The target was the ribosomal processing cysteine protease Prp from a Bacillota bacterium. The site consisted mainly of the end of a helix, the loop after it and the edge of a strand, and the binder was a nanobody. All structures and outcomes here were predicted by computation, and none was measured in a laboratory.

Target sequence: MITVSVKRDQDKRVASFSVSGHSGFAERGQDIVCAGVSAVVQTTILGLQDVLAIDCSGSQRDGQIVCSLPILEPGLRLKADILVETMLLGLTAIASSYAEYIQVLDLKEV

Starting nanobody: QVQLVESGGGLVQAGGSLRLSCAASGSSISDYNMGWYRQAPGKQREVVATSTRAGYAIYADSVKGRFTISRDNDKNTVDLQMNNLKPEDTADYYCRAALIFSEELSKAYWGQGTQVTVSS

Backbone model:
Amino acid sequence: MITVSVKRDQDKRVASFSVSGHSGFAERGQDIVCAGVSAVVQTTILGLQDVLAIDCSGSQRDGQIVCSLPILEPGLRLKADILVETMLLGLTAIASSYAEYIQVLDLKEV
Amino acid sequence: QVQLVESGGGLVQAGGSLRLSCAASGSSISDYNMGWYRQAPGKQREVVATSTRAGYAIYADSVKGRFTISRDNDKNTVDLQMNNLKPEDTADYYCRAALIFSEELSKAYWGQGTQVTVSS
Repeated sequence: MITVSVKRDQDKRVASFSVSGHSGFAERGQDIVCAGVSAVVQTTILGLQDVLAIDCSGSQRDGQIVCSLPILEPGLRLKADILVETMLLGLTAIASSYAEYIQVLDLKEV
Repeated sequence: QVQLVESGGGLVQAGGSLRLSCAASGSSISDYNMGWYRQAPGKQREVVATSTRAGYAIYADSVKGRFTISRDNDKNTVDLQMNNLKPEDTADYYCRAALIFSEELSKAYWGQGTQVTVSS
């Protein structure tokens, strides 16, 4: 199962996210769930780093991605939030279609 | 692994211009987001301009319209043209290369810096 974990700041904006695990849908190279999740997440990181020039911290290794957003000026933060919230909508749509293979954990403060 | 050497710093009067150059070796800058940062005495290091690998140029609000970043992948250089300089632009200027899609997302390499002093 792929686990997507989201941490939000006190303003309920995404501060960091992580993606870990394996879907178990099919063997490596044939796993459309893993391919879809990877495409959505990696495209978002490209947008943050290569389009917005945001200096994200974290790591990406076999089976795990961790990305933390630095402190950003309000205008740039708005653009980053659009990318990350769109990523989460995409991952949630995949999870609704493949619930046995991916879960999204987005624990918001009460 | 990339190594970065800045040049072109110096003393200039307000309203003047300087061109900083960053020469890279050991790797092609085409694989990196390249940037210029600055640090004034007693302040935190701040981004001035970034030339992303995807071809976007992004500027801090304080330098928009005055500074221009340019990258030359063939010469392996990143330059910062600084026009209409102000005393508040006085700082150490650093070249930075950030590798994308590495195991560490924020893995960056820094030059030694070049001093810019703008007199009023």

Numbering is sequential along each chain. At the start, binder N33 in CDR1 hydrogen-bonded to the backbone of target Q49. CDR2 lay over target D50, V51 and A53, with binder R53 forming a salt bridge to D50. In CDR3, R96 paired with target D55, while E103 and L105 made backbone hydrogen bonds to target Q60 and G58. Each candidate was made from the best design so far and compared with it.

The first candidate, F101A/L105S, scored below the starting design. Binder F101 had rested on target L46, and L105 had lain along target C56 through Q60 and against C67. The variant could not be placed reliably. Losing the leucine's broad nonpolar contact was a plausible cause, although the two swaps were not separated.

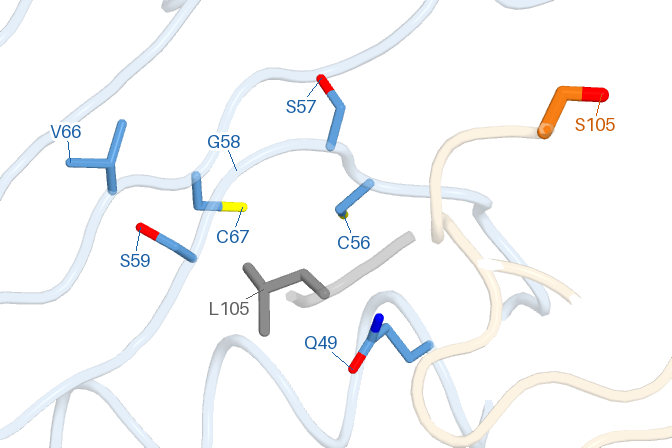
L105S is laid onto the earlier pose near target Q49, G58 and C67, with the old side chain gray, the new one orange and target residues blue. These views use one predicted model apiece and draw its polar contacts as dashes; the text follows the consensus of the predictions, so the two can differ.

F101G/S102Q was predicted to be advantageous and became the best design so far. Binder G101 gave up the contact with target L46 and hydrogen-bonded through its backbone to target Q60, which residue 102 still only grazed. Binder N33 and A54 gained hydrogen bonds to target D50, A54 shifted its packing from D50 to V51, and E103 came away from target R61. Glycine's flexibility may have let CDR3 settle differently, but neither swap was tested alone.

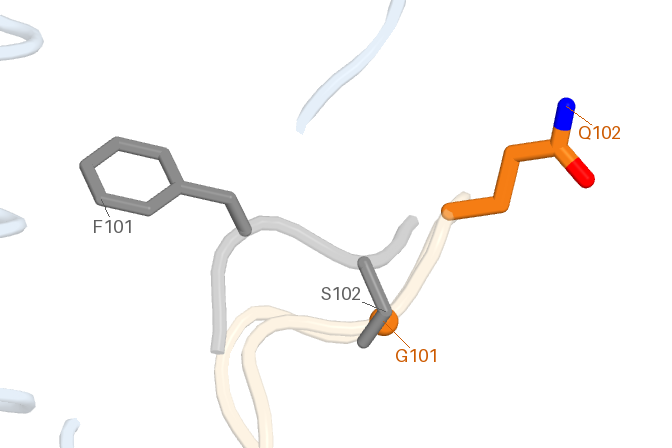
F101G/S102Q is shown with the old binder laid onto the new pose.

A54L/I58L/A108G was expected to be a much weaker binder. Binder A54 had sat against target V51 with a backbone bond to D50, I58 had touched target L52, and A108 had no lasting contact. No dependable pose emerged. A leucine at 54 may have crowded the end of the helix, though the blame could not be assigned.

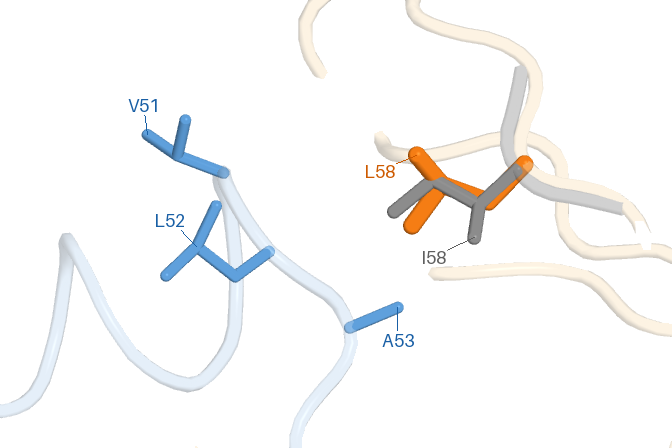
I58L is laid onto the earlier pose beside target V51, L52 and A53.

For N33R/A108G, the predicted effect was strongly negative. Binder N33 had hydrogen-bonded to the target's Q49 backbone and to D50, whereas A108 lay outside the interface. The binding arrangement became uncertain, suggesting that this version of the nanobody could not accommodate the long arginine, the more flexible glycine, or the pair.

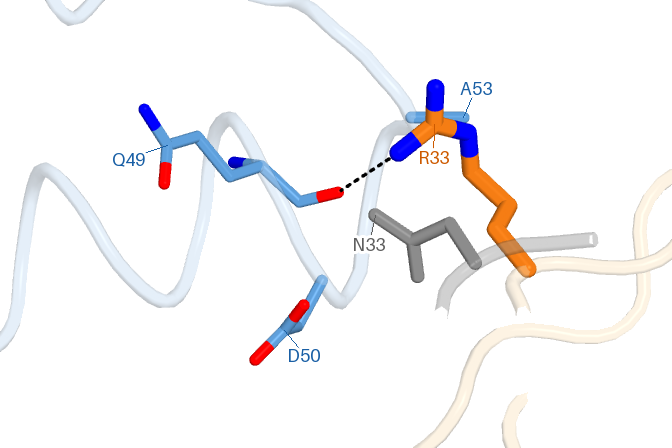
N33R is shown with target Q49, D50 and A53.

N33H/Y56M scored far below the best design so far. It replaced both the binder amide bonded to target Q49 and D50 and the aromatic ring lying on target V51, and it yielded no trustworthy pose. Histidine may have missed the asparagine's hydrogen-bond geometry, or flexible methionine may have covered the valine less well.

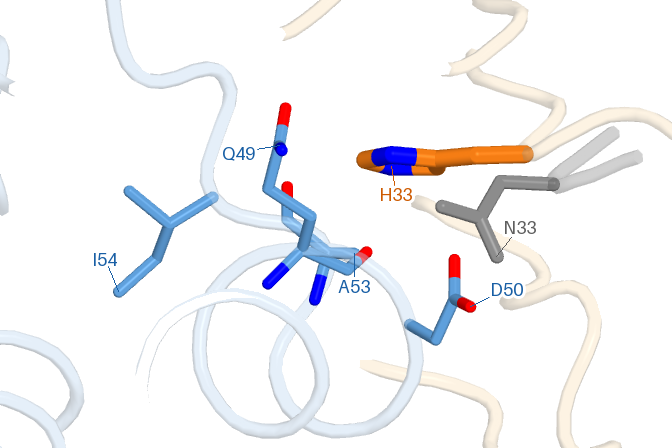
N33H is shown with target Q49, D50, A53 and I54.

D31I/A57I/I58V/Q102S was far superior by the score, and all four swaps were carried forward. Binder V58 touched target L52 and A53, where isoleucine had reached only L52. Positions 31 and 57 had no stable target contact before or after, and the restored S102 merely brushed target Q60. Binder A54 lost its backbone bond and packing, and L105 lost its bond to target Q49. A better fit at 58 was possible, but the contacts did not explain so large a gain.

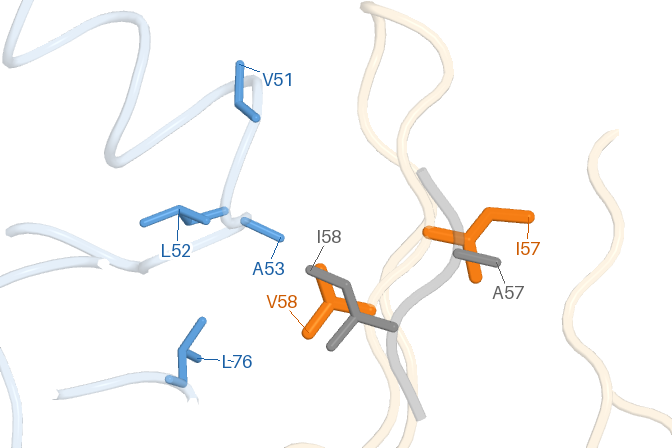
I58V and A57I are shown with target V51, L52, A53 and L76.

E104W/S106M was predicted to be severely damaging. Binder E104 had only skimmed target G58 and S59, while the tryptophan reached target Q42 and I65. M106 lay against target Q49 and D55 in place of the serine's hydrogen bond to D55. Meanwhile, binder E103 and L105 lost their backbone bonds to target Q60 and G58. The larger side chains appeared to gain surface contact at the cost of pairing with the strand edge.

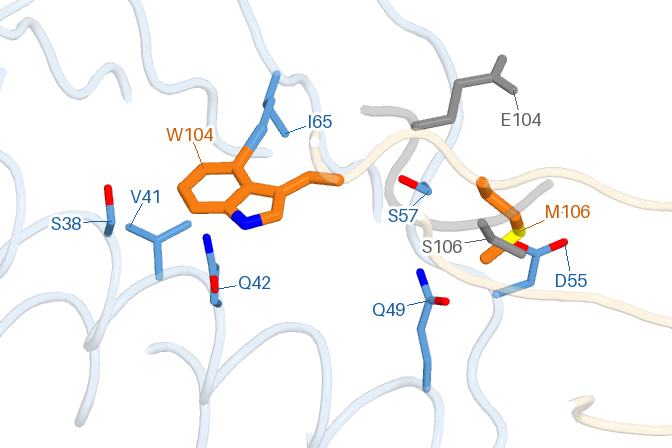
E104W/S106M is shown near target Q42, Q49, D55 and I65, with the old binder laid onto the new pose.

S30A/I31F/A98I/S102E was far inferior by the score. Binder positions 30 and 31 stayed clear of the target, I98 newly touched target D55, E102 gained a backbone bond with target Q60, and S106 bonded to the backbone of target C56. These added contacts did not account for the drop. One possibility was that a nonpolar isoleucine made a poor neighbor for the charged D55.

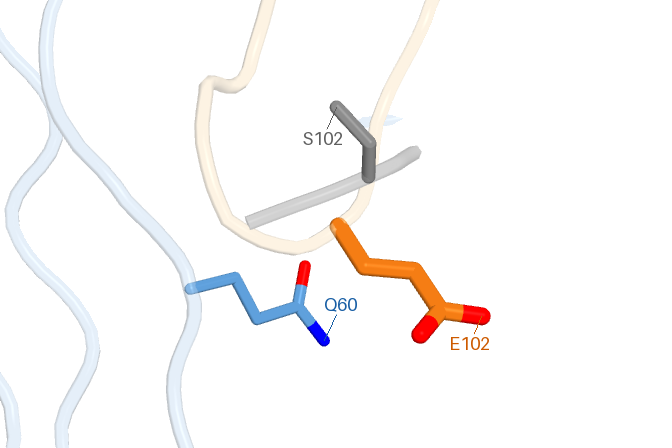
S102E is shown with target Q60.

The predicted effect of N33L/Y56R/R96K/I100S was strongly negative. Binder N33 had bonded to target Q49 and D50, Y56 had covered V51, R96 had paired with D55, and I100 had leaned on Q49. The variant found no convincing placement. Leucine cannot make side-chain hydrogen bonds and serine offers little packing surface, but any of the four swaps could have contributed.

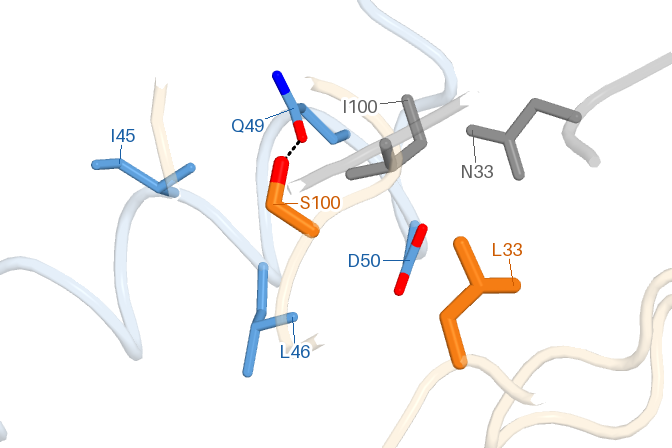
I100S and N33L are shown with target I45, L46, Q49 and D50.

A54E/Y56V was expected to be a far weaker binder. Binder A54 had been at the margin of target D50, so a glutamate there risked repulsion between two acids. Valine at 56 also had much less reach than the tyrosine that had rested on target V51. Without a reliable pose, both explanations remained inferences.

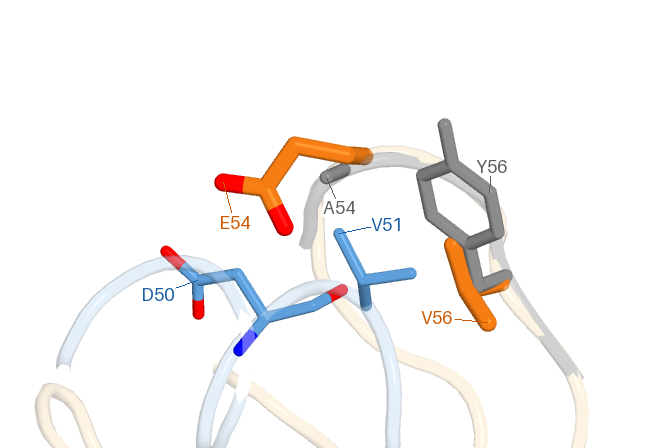
A54E/Y56V is laid onto the earlier pose beside target D50 and V51.

N33S/T52N/Y59V/E104N scored far below the best design so far. Binder T52 had hydrogen-bonded to the backbone of target D50 and fitted against D50 and A53, alongside the bonds made by N33. Binder Y59 and E104 had made only glancing contacts. The complex could not be modelled with confidence, and disruption at 33 and 52 seemed the likelier cause.

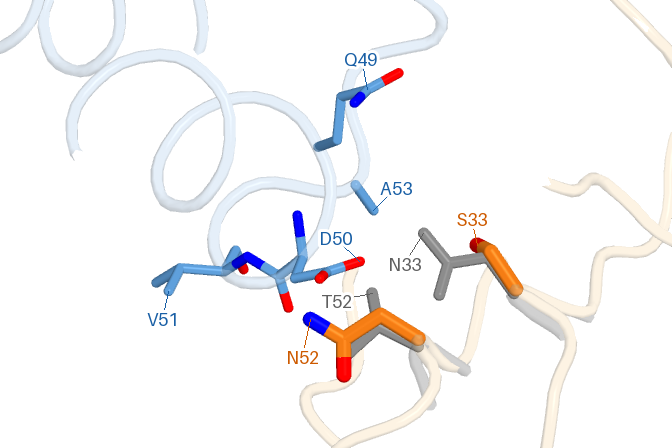
T52N and N33S are laid onto the earlier pose near target Q49, D50, V51 and A53.

N33L/T50A/R96Q/I100T was predicted to be highly damaging. It removed the binder's amide at 33 and the positive charge facing target D55, and it shortened the side chains touching target A53 and Q49. No clear pose resulted. Losing polar partners for both target aspartates at once was a reasonable, though unproven, explanation.

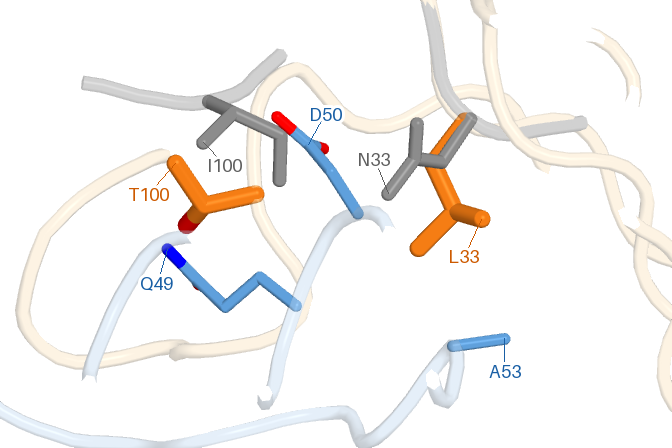
I100T and N33L are laid onto the earlier pose near target Q49, D50 and A53.

With R53I/A54V, the design was far inferior by the score. Binder R53 had both lain against target D50 and formed a salt bridge with it, while A54 had hardly reached it. The variant's position was left unresolved. Two branched, nonpolar side chains probably suited this acidic spot poorly, since neither could replace the charge pair.

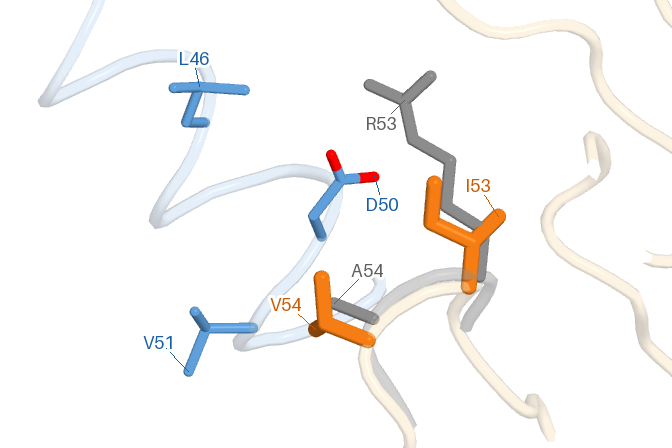
R53I/A54V is laid onto the earlier pose beside target L46, D50 and V51.

S102Y/L105F/S106F was expected to be a much weaker binder. Binder F106 took over the surface that L105 had occupied around target G58, S59, Q60 and C67, giving up the serine's bond to D55. F105 moved toward target Q42, I45 and L46, and Y102 also reached Q42. Binder E103 lost its backbone bond with target Q60, and V58 left target L52. The rings seemed to push CDR3 out of register with the strand.

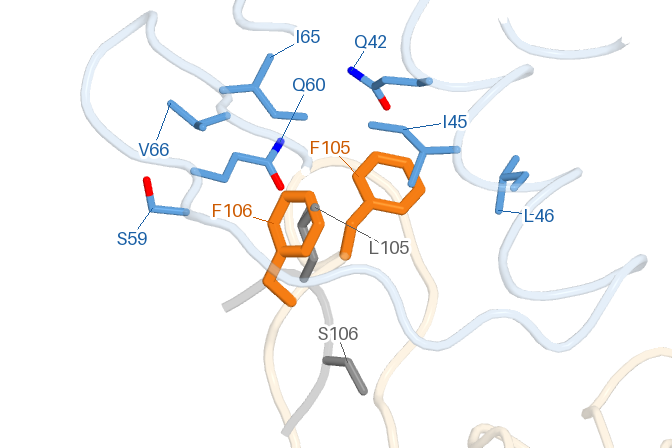
L105F and S106F are shown with target Q42, I45, L46, S59 and Q60.

For A54L/Y56H/I100V/A108S, the predicted effect was strongly negative. Binder Y56 and I100 had covered target V51 and Q49, and both became smaller, while A54 grew beside target D50. A108 had held no lasting contact. No reliable complex was obtained. Every candidate that enlarged residue 54 had fared badly, consistent with limited room, though each carried other swaps.

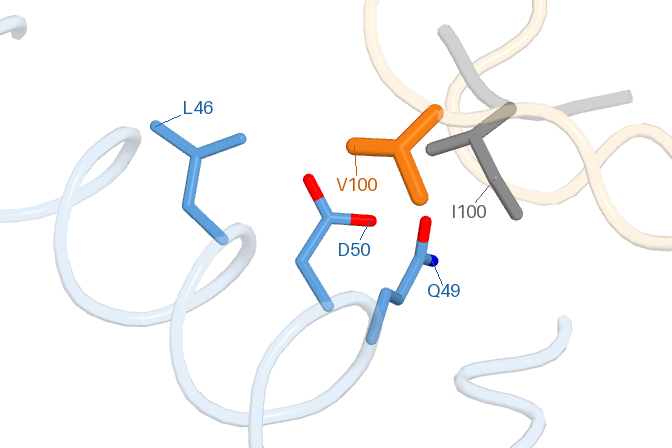
I100V is shown with target L46, Q49 and D50.

N33R/V58L/A108G scored above the best design so far and was kept. Binder R33 retained the bond to the backbone of target Q49 and lost the one to D50, but it added a bond to the I54 backbone, packing against A53 and a salt bridge with D55. Binder Y37 also engaged D55 as S106 let go, and I100 extended onto target D50. L58 still covered target L52 and A53, and G108 stayed out of contact. N33R/A108G had been predicted to be very damaging when positions 31, 57, 58 and 102 were different, so its effect appeared to depend on the rest of the binder.

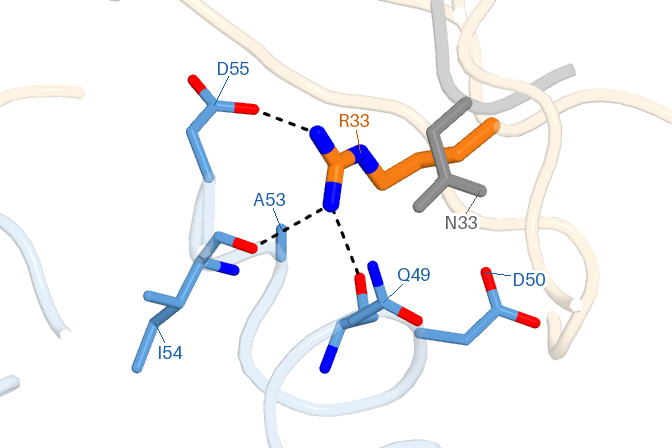
N33R is shown with target Q49, D50, A53, I54 and D55.

That candidate was the best overall. It carried D31I/N33R/A57I/I58L/F101G/A108G relative to the starting design, scored far above it, and had a confidently predicted interface.

Final sequence: QVQLVESGGGLVQAGGSLRLSCAASGSSISIYRMGWYRQAPGKQREVVATSTRAGYILYADSVKGRFTISRDNDKNTVDLQMNNLKPEDTADYYCRAALIGSEELSKGYWGQGTQVTVSS

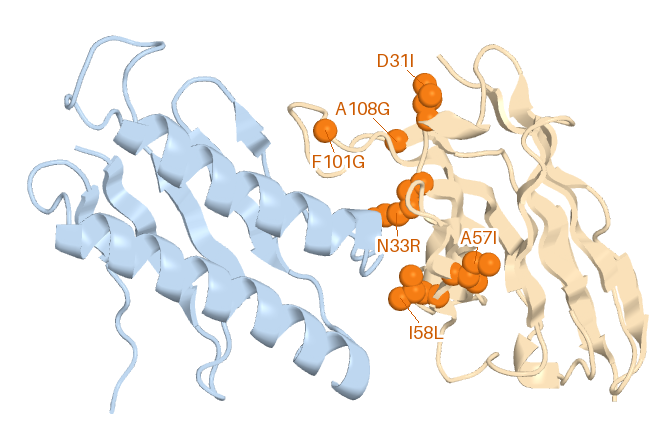
The whole final complex is shown with the target pale blue, the binder pale orange and the side chains that differ from the start as orange spheres.

The predictions favored positive partners for the target's two aspartates: binder R53 for D50, and R96 and R33 for D55, supported by a hydrogen bond from Y37. Arginine at 33 was accepted in only one of two settings, so it is best judged together with the other swaps. Around these charges, the favored design placed threonines at 50 and 52 against target A53, tyrosine at 56 on V51, an aliphatic residue at 58 on L52 and A53, and isoleucine at 100 on Q49 and D50. Along the strand edge, it had glycine at 101, leucine at 105, and backbone bonds from binder 103 and 105 to target Q60 and G58.

The predictions disfavored larger or acidic residues at binder 54, replacement of Y56 or I100, loss of R53 or R96, and bulky swaps at 104 to 106 that disturbed the backbone pairing. Because every candidate combined swaps, these preferences were patterns rather than isolated effects. Extra contacts alone did not raise the score, and the favored designs all kept both the charge pairs and the strand pairing.